# Designing a minibinder for a DUF3108 domain-containing protein

The target is a DUF3108 domain-containing protein from Caulobacteraceae.

Target sequence: MLSLIIALLATVAPPEGEKTWQGKLCAHDPGRNILVGADTYYSYGAAKVWAIRSDKLILVDQARLKGARDKTFYVNNEPVTLNGKTFVKYGLPRVLTAAELNPRPFGARDGVPFYLAKEDLGAEVAYLLTQPVGCEFQPYVVKR

Starting binder: MIEEIKEALYNPPGMPPLDLPPKKELEQRYEMYKEQYGTDVSFEEIYEEFKKDVEEWKRKAKQ

Backbone model:
């Protein structure tokens, strides 16, 4: 379950006739220290996001759902140390599903976690969560 | 087409383009796209398209 459910107690569905768009959410659950995925609706104006859980809409606390999108280390392409190795930003961001990633973080920088691909034993590519709403991740590759 | 470039740089499927990463980050993504795939569309054109989309979306959201 998303940690946002613990922080938010709203269960209101969008009003009938409201413009919504379907999407995905990838969020770090700090209580379980895992990546969780959910389908979402974005409300008219993108001011509200609801996660779909057990056939209910749970209002997402967007202030708590921050990725690295505007973090200085990310925007300025600062190398990061993960598990004793230097990783560098590589390529374009990608949209991934939570199921494609190992839910346990491989490391973090400035409070934003990195993840490895599911079953990745080499740890040569780590994916930084840049935008939880939309499941956007930035590849970082080990520098040798 | 401009839409393919915009999807590579931002605006994942199902997410409205109401909020953009900082311009510096978008420009870096554009340079990576251009290096990898090539394009005749300048970053200025793409950035103006992003801003246009955001403004249109904000206008619709107020209706």
């Amino acid at each position: 379950m998303l940690s946002l459910i613990i922080a938010l107690l709203a269960t209101v569905a969008p009003p009938e006739g409201e413009k919504t768009w379907q999407g995905k959410l990838c969020a770090h659950d700090p209580g379980r220290n895992i990546l969780v995925g959910a389908d979402t609706y974005y409300s008219y104006g993108a001011a509200k996001v609801w996660a779909i859980r057990s056939d209910k809409l749970i209002l997402v606390d967007q202030a708590r759902l921050k990725g690295a999108r505007d973090k200085t280390f990310y925007v300025n392409n600062e190398p990061v140390t993960l598990n004793g190795k230097t990783f560098v930003k590589y390529g374009l961001p990608r949209v991934l599903t939570a199921a494609e990633l190992n839910p346990r973080p491989f490391g973090a920088r400035d409070g934003v976690p990195f993840y490895l691909a599911k079953e990745d034993l080499g740890a040569e590519v780590a994916y930084l969560l840049t935008q939880p709403v939309g499941c956007e991740f930035q590849p970082y590759v080990v520098k040798r | 087409m401009i839409e393919e470039i915009k999807e590579a740089l931002y605006n994942p499927p199902g997410m409205p383009p109401l909020d953009l990463p900082p311009k510096k980050e978008l420009e870096q993504r554009y340079e990576m796209y251009k290096e990898q795939y090539g394009t005749d569309v300048s970053f200025e054109e793409i950035y103006e398209e992003f801003k246009k989309d955001v403004e249109e979306w904000k206008r619709k959201a107020k209706q």

All structures and binding effects described here are computed predictions, not measurements.

## Helix 2 and the preceding loop

Round 1 makes the replacement R29A. The binder's R29, in helix 2, hydrogen-bonds to target Y74, rests against L92 and P93, and forms a salt bridge with E136. Carrying R29A, the design is probably a far weaker binder than the starting sequence. No reliable pose emerges, likely because alanine lacks arginine's reach, charge and hydrogen-bonding groups.

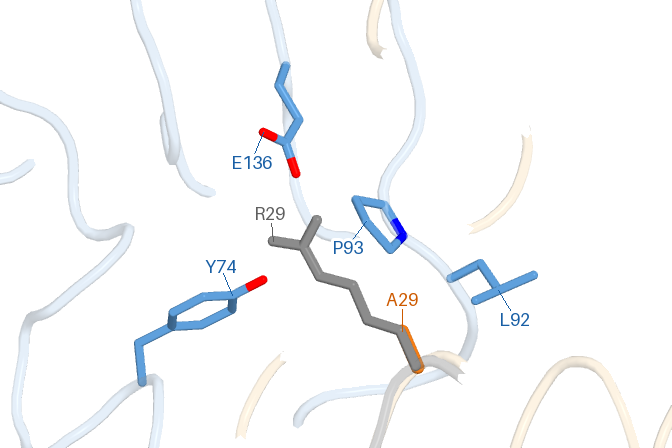
R29A overlaid on the earlier pose, with the old side chain gray, the new one orange, and target Y74, L92, P93 and E136 blue. The close-ups each come from a single predicted structure, whose polar contacts are dashed; only those that persist from model to model count as bonds in the text.

Round 2 tries D19L, at a loop aspartate that pairs with target R69. Against the starting design, the variant wins on predicted affinity and becomes the current lead. L19 hydrogen-bonds to R69 through its backbone and leans on target V133. Nonpolar contact may be worth more here than the salt bridge.

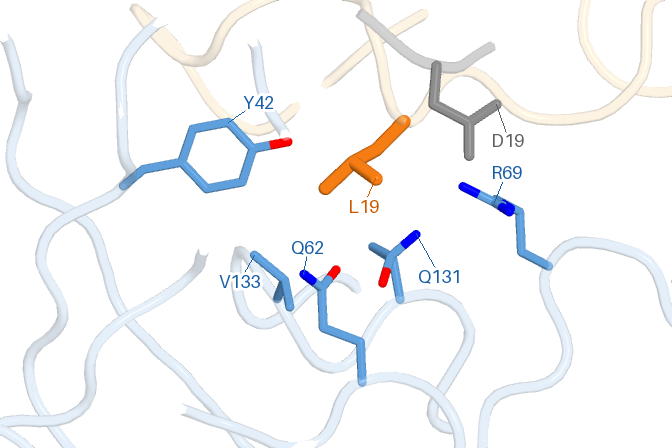
D19L with target Y42, R69, Q131 and V133.

Round 3 tests L18F, where the loop leucine only grazes target Y42. Think of it as a downgrade to predicted binding. The ring does settle against Y42, but binder P22 loses its contacts, E25 loses its salt bridge to target K89, and like charges draw close. These shifts may outweigh the local gain.

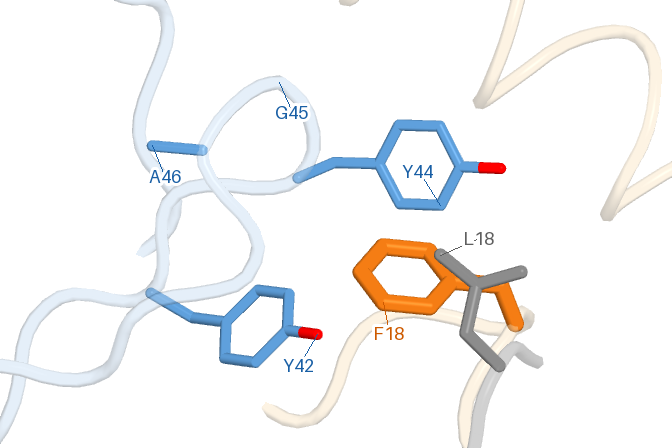
L18F with target Y42, Y44, G45 and A46.

Round 4 makes P22A, at a loop proline lying against target R69 and D70. With it, the binder is probably weaker than the current lead. Alanine keeps no steady contact, and binder E25 and R29 lose their bonds to target K89 and Y74, respectively. Proline's rigidity may help position helix 2.

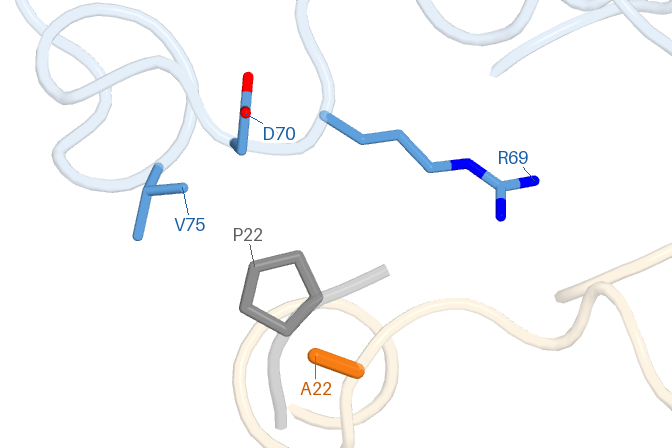
P22A with target R69, D70 and V75.

Round 5 combines N11R, L18F and Q28N. In the loop, N11 hydrogen-bonds to the backbone of target P93 and L18 grazes Y42; in helix 2, Q28 bonds to target N77 and the V75 backbone. Against the current lead, the variant wins on modelled affinity, and all three replacements carry forward. R11 skims target P93 to V95 and E136, F18 meets A47, and N28 keeps the V75 bond. The contacts do not explain the gain. Since L18F alone fared worse, its effect may depend on context.

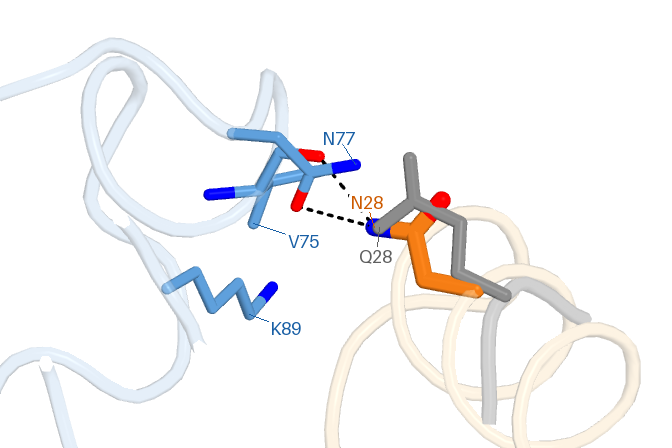
Q28N with target V75, N77 and K89.

Round 6 brings K24R, E25L and R29Y to helix 2. K24 lies against target V75, E25 bonds to Y74 and K89, and R29 engages Y74, P93, L92 and E136. Think of this set as a large downgrade to expected binding. The model finds no dependable pose. Removing both salt bridges is a plausible cause, though no single replacement can be blamed.

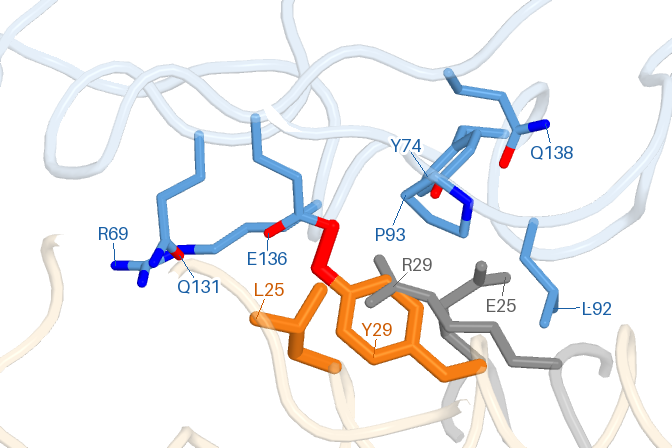
R29Y and E25L with target Y74, L92, P93 and E136.

## Contacts across the loop and helices

Round 7 joins P12A, F18M and A61P. Loop residue P12 sits on target V95 and G134, F18 on A47, and helix 3's A61 on Y44. Carrying these, the design probably binds about as well as the current lead, which stays. A12 and M18 touch only lightly and P61 has no steady partner, while binder R11 settles onto target P93. The lost contacts may be minor, or offset.

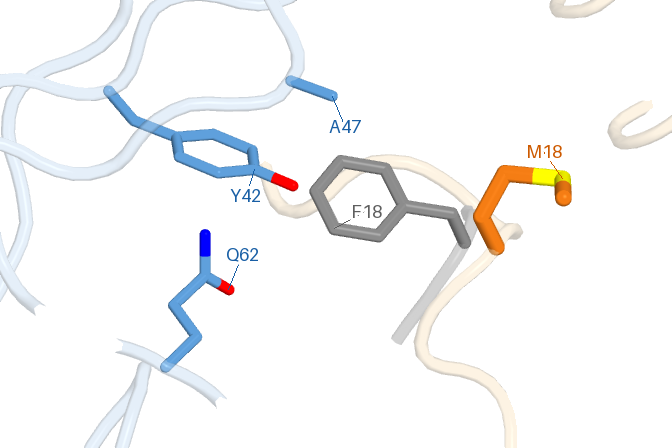
F18M with target Y42, A47 and Q62.

Round 8 groups A8M, R11I and E25V. Helix 1's A8 brushes target L92, R11 skims P93 to V95 and E136, and E25 bonds to Y74 and K89. Against the current lead, the variant loses on predicted affinity. M8 still only brushes L92, I11 rests on P93 and V95, and V25 on Y74 and V75. The added nonpolar contact may not repay E25's lost polar bonds, though the effects are not separated.

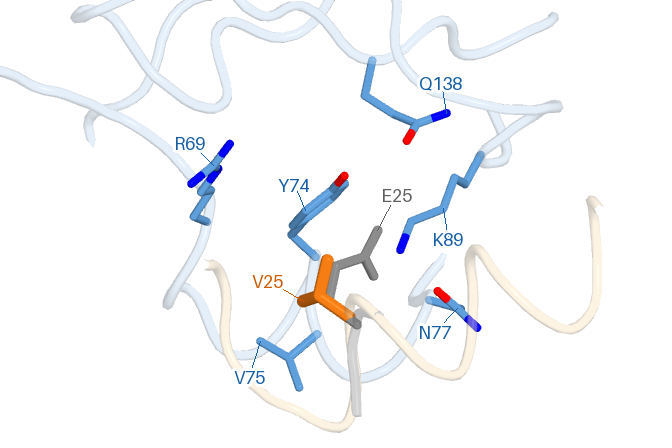
E25V with target Y74, V75 and K89.

Round 9 tries G14N, at a loop glycine with no steady target partner. Think of it as roughly neutral for computed binding; it is not kept. Asparagine just reaches target W21 and Y42, apparently too lightly to matter.

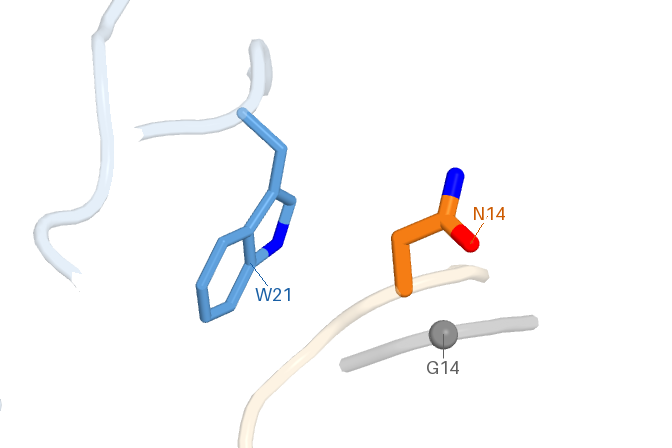
G14N with target W21.

Round 10 makes A8P, at the helix 1 alanine that brushes target L92. With it, the binder is probably far weaker than the current lead. P8 touches L92 just as lightly, but contacts rearrange elsewhere, with binder P12 leaving target G134 and P22 leaving R69. Lacking a backbone NH, proline may distort the helix and displace the following loop.

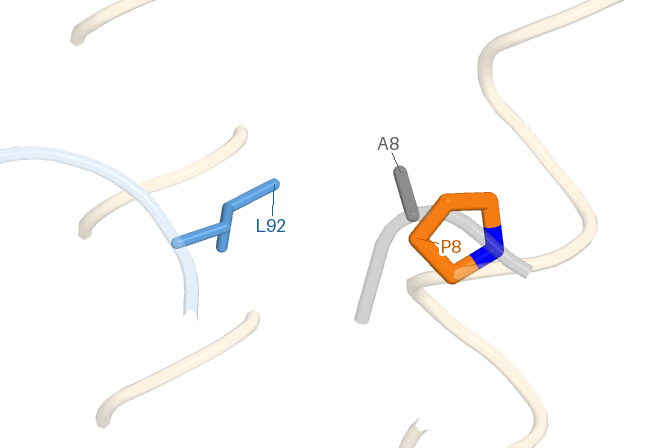
A8P with target L92.

Round 11 tests N28K, where the asparagine hydrogen-bonds to the backbone of target V75. Against the current lead, the variant loses heavily on predicted affinity. Lysine lies along V75, N76 and N77 without that bond. The site seems to suit an amide, as both glutamine and asparagine make the bond.

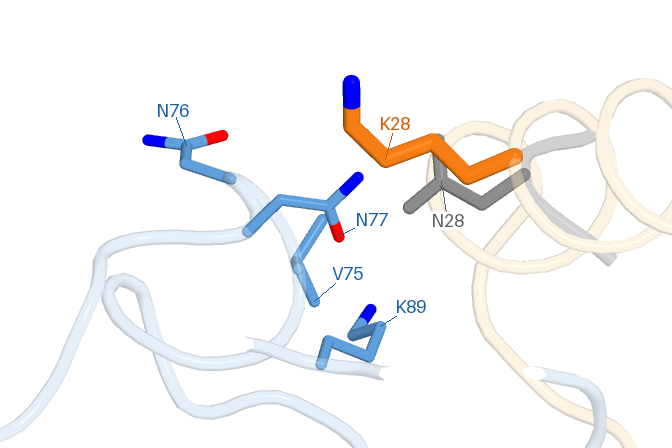
N28K with target V75, N76, N77 and K89.

Round 12 combines P21Y, P22E and W57L. Both loop prolines rest on target R69, P22 also on D70, and helix 3's W57 on Y44. Think of the combination as a large downgrade to modelled binding. No convincing pose remains. A loosened loop, a glutamate near D70 and the missing aromatic ring could each contribute.

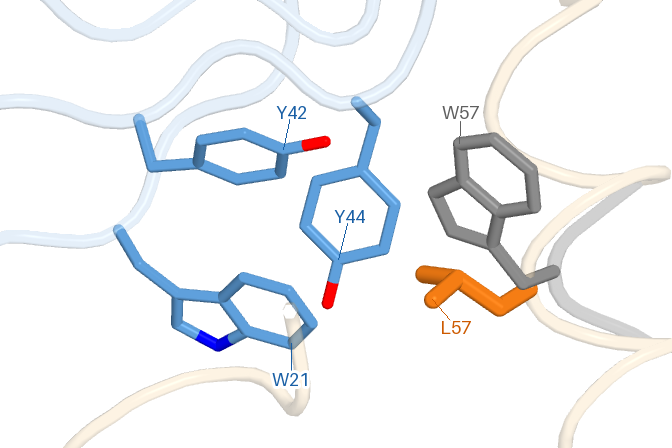
W57L overlaid on the earlier pose, with target W21, Y42 and Y44.

## The target's aromatic patch and the Y74 site

Round 13 tries W57F, at the tryptophan lying on target Y44. Carrying it, the binder is probably stronger than the current lead, and it takes over that role. F57 contacts both Y42 and Y44, while binder P12, G14 and M15 engage target W21. The smaller ring may let the loop seat more closely on this aromatic patch.

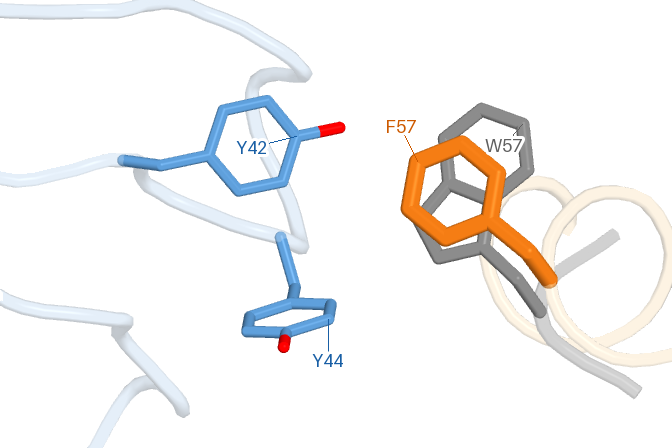
W57F with target Y42 and Y44.

Round 14 makes F57L, replacing the ring that spans target Y42 and Y44. Against the current lead, the variant loses on expected affinity. Leucine keeps only Y44, and binder P12 and M15 leave target W21. A flat ring seems to fit the tyrosines better.

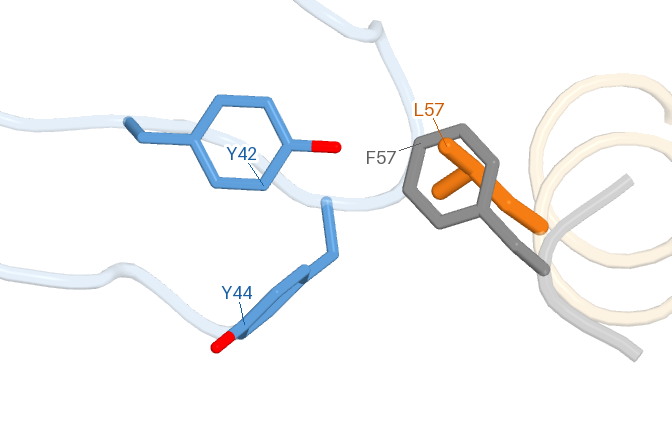
F57L with target Y42 and Y44.

Round 15 tests R29V, at the arginine engaging target Y74, P93 and E136. Think of it as a large downgrade to predicted binding. As with alanine, no reliable pose is found, suggesting that nonpolar bulk cannot stand in for arginine's long, charged side chain.

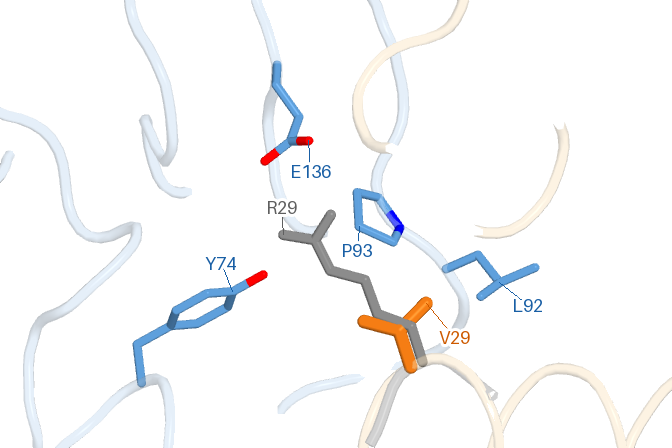
R29V overlaid on the earlier pose, with target Y74, L92, P93 and E136.

Round 16 tries F57I, again at the ring on target Y42 and Y44. With isoleucine, the binder is probably weaker than the current lead. I57 touches W21 and Y44 but not Y42, and binder G14 loses its backbone bond to W21. Like leucine, it appears to lack the right shape.

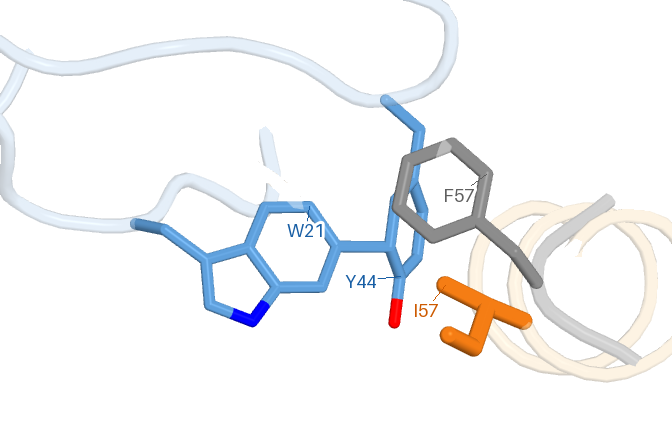
F57I with target W21 and Y44, the old binder overlaid on the new pose.

Round 17 makes E25R, at the glutamate bonded to target Y74 and K89. Against the current lead, the variant loses badly on computed affinity. The model cannot place it with confidence, plausibly because a salt bridge to K89 gives way to repulsion.

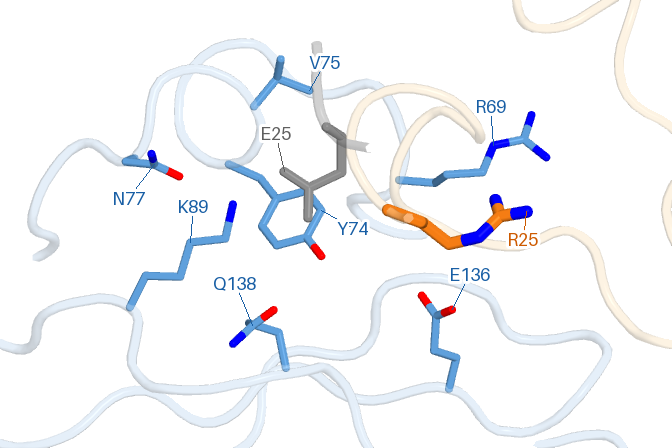
E25R overlaid on the earlier pose, with target R69, Y74 and K89.

Round 18 tests F18I, where the ring now rests on target Y42 and V49. Think of it as about neutral for predicted binding; F18 stays. Isoleucine only grazes Y42 and R69, while binder G14 gains a backbone bond to target Y44. The ring seems dispensable here.

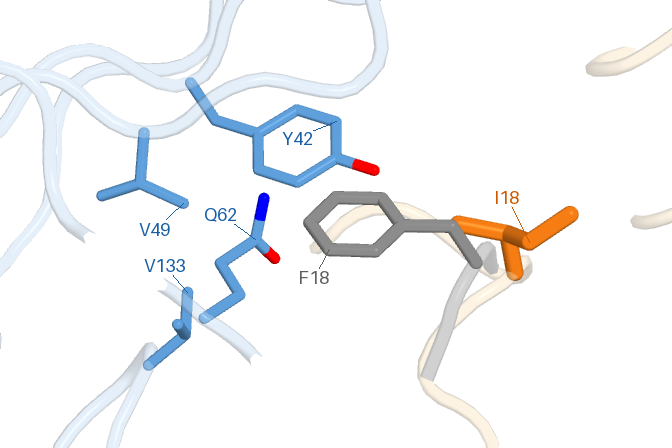
F18I with target Y42, V49, Q62 and V133.

## What the target asks of a binder

The best design overall comes from round 13. It carries N11R, L18F, D19L, Q28N and W57F, and is predicted, with a confidently modelled interface, to bind far better than the start.

Final binder: MIEEIKEALYRPPGMPPFLLPPKKELENRYEMYKEQYGTDVSFEEIYEEFKKDVEEFKRKAKQ

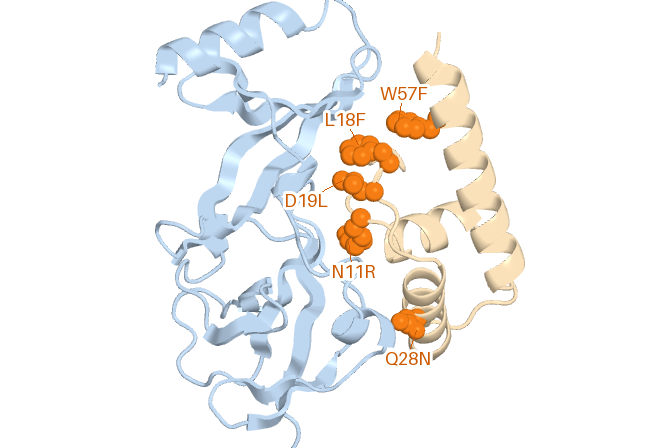
The final complex, with the target pale blue, the binder pale orange, and side chains changed from the start as orange spheres.

The predictions favor polar anchors on binder helix 2: arginine at 29 for target Y74 and E136, glutamate at 25 for Y74 and K89, and an amide at 28 for the V75 backbone. Elsewhere they favor close nonpolar fit: leucine at 19 beside target V133, proline at 22 against R69 and D70, and phenylalanine at 57 across Y42 and Y44, with the loop seated on W21. Binder positions 14 and 18 look more tolerant.

On these predictions, avoid small nonpolar residues at 29, positive charge at 25 or 28, alanine at 22, branched aliphatic side chains at 57, and proline at 8 in helix 1.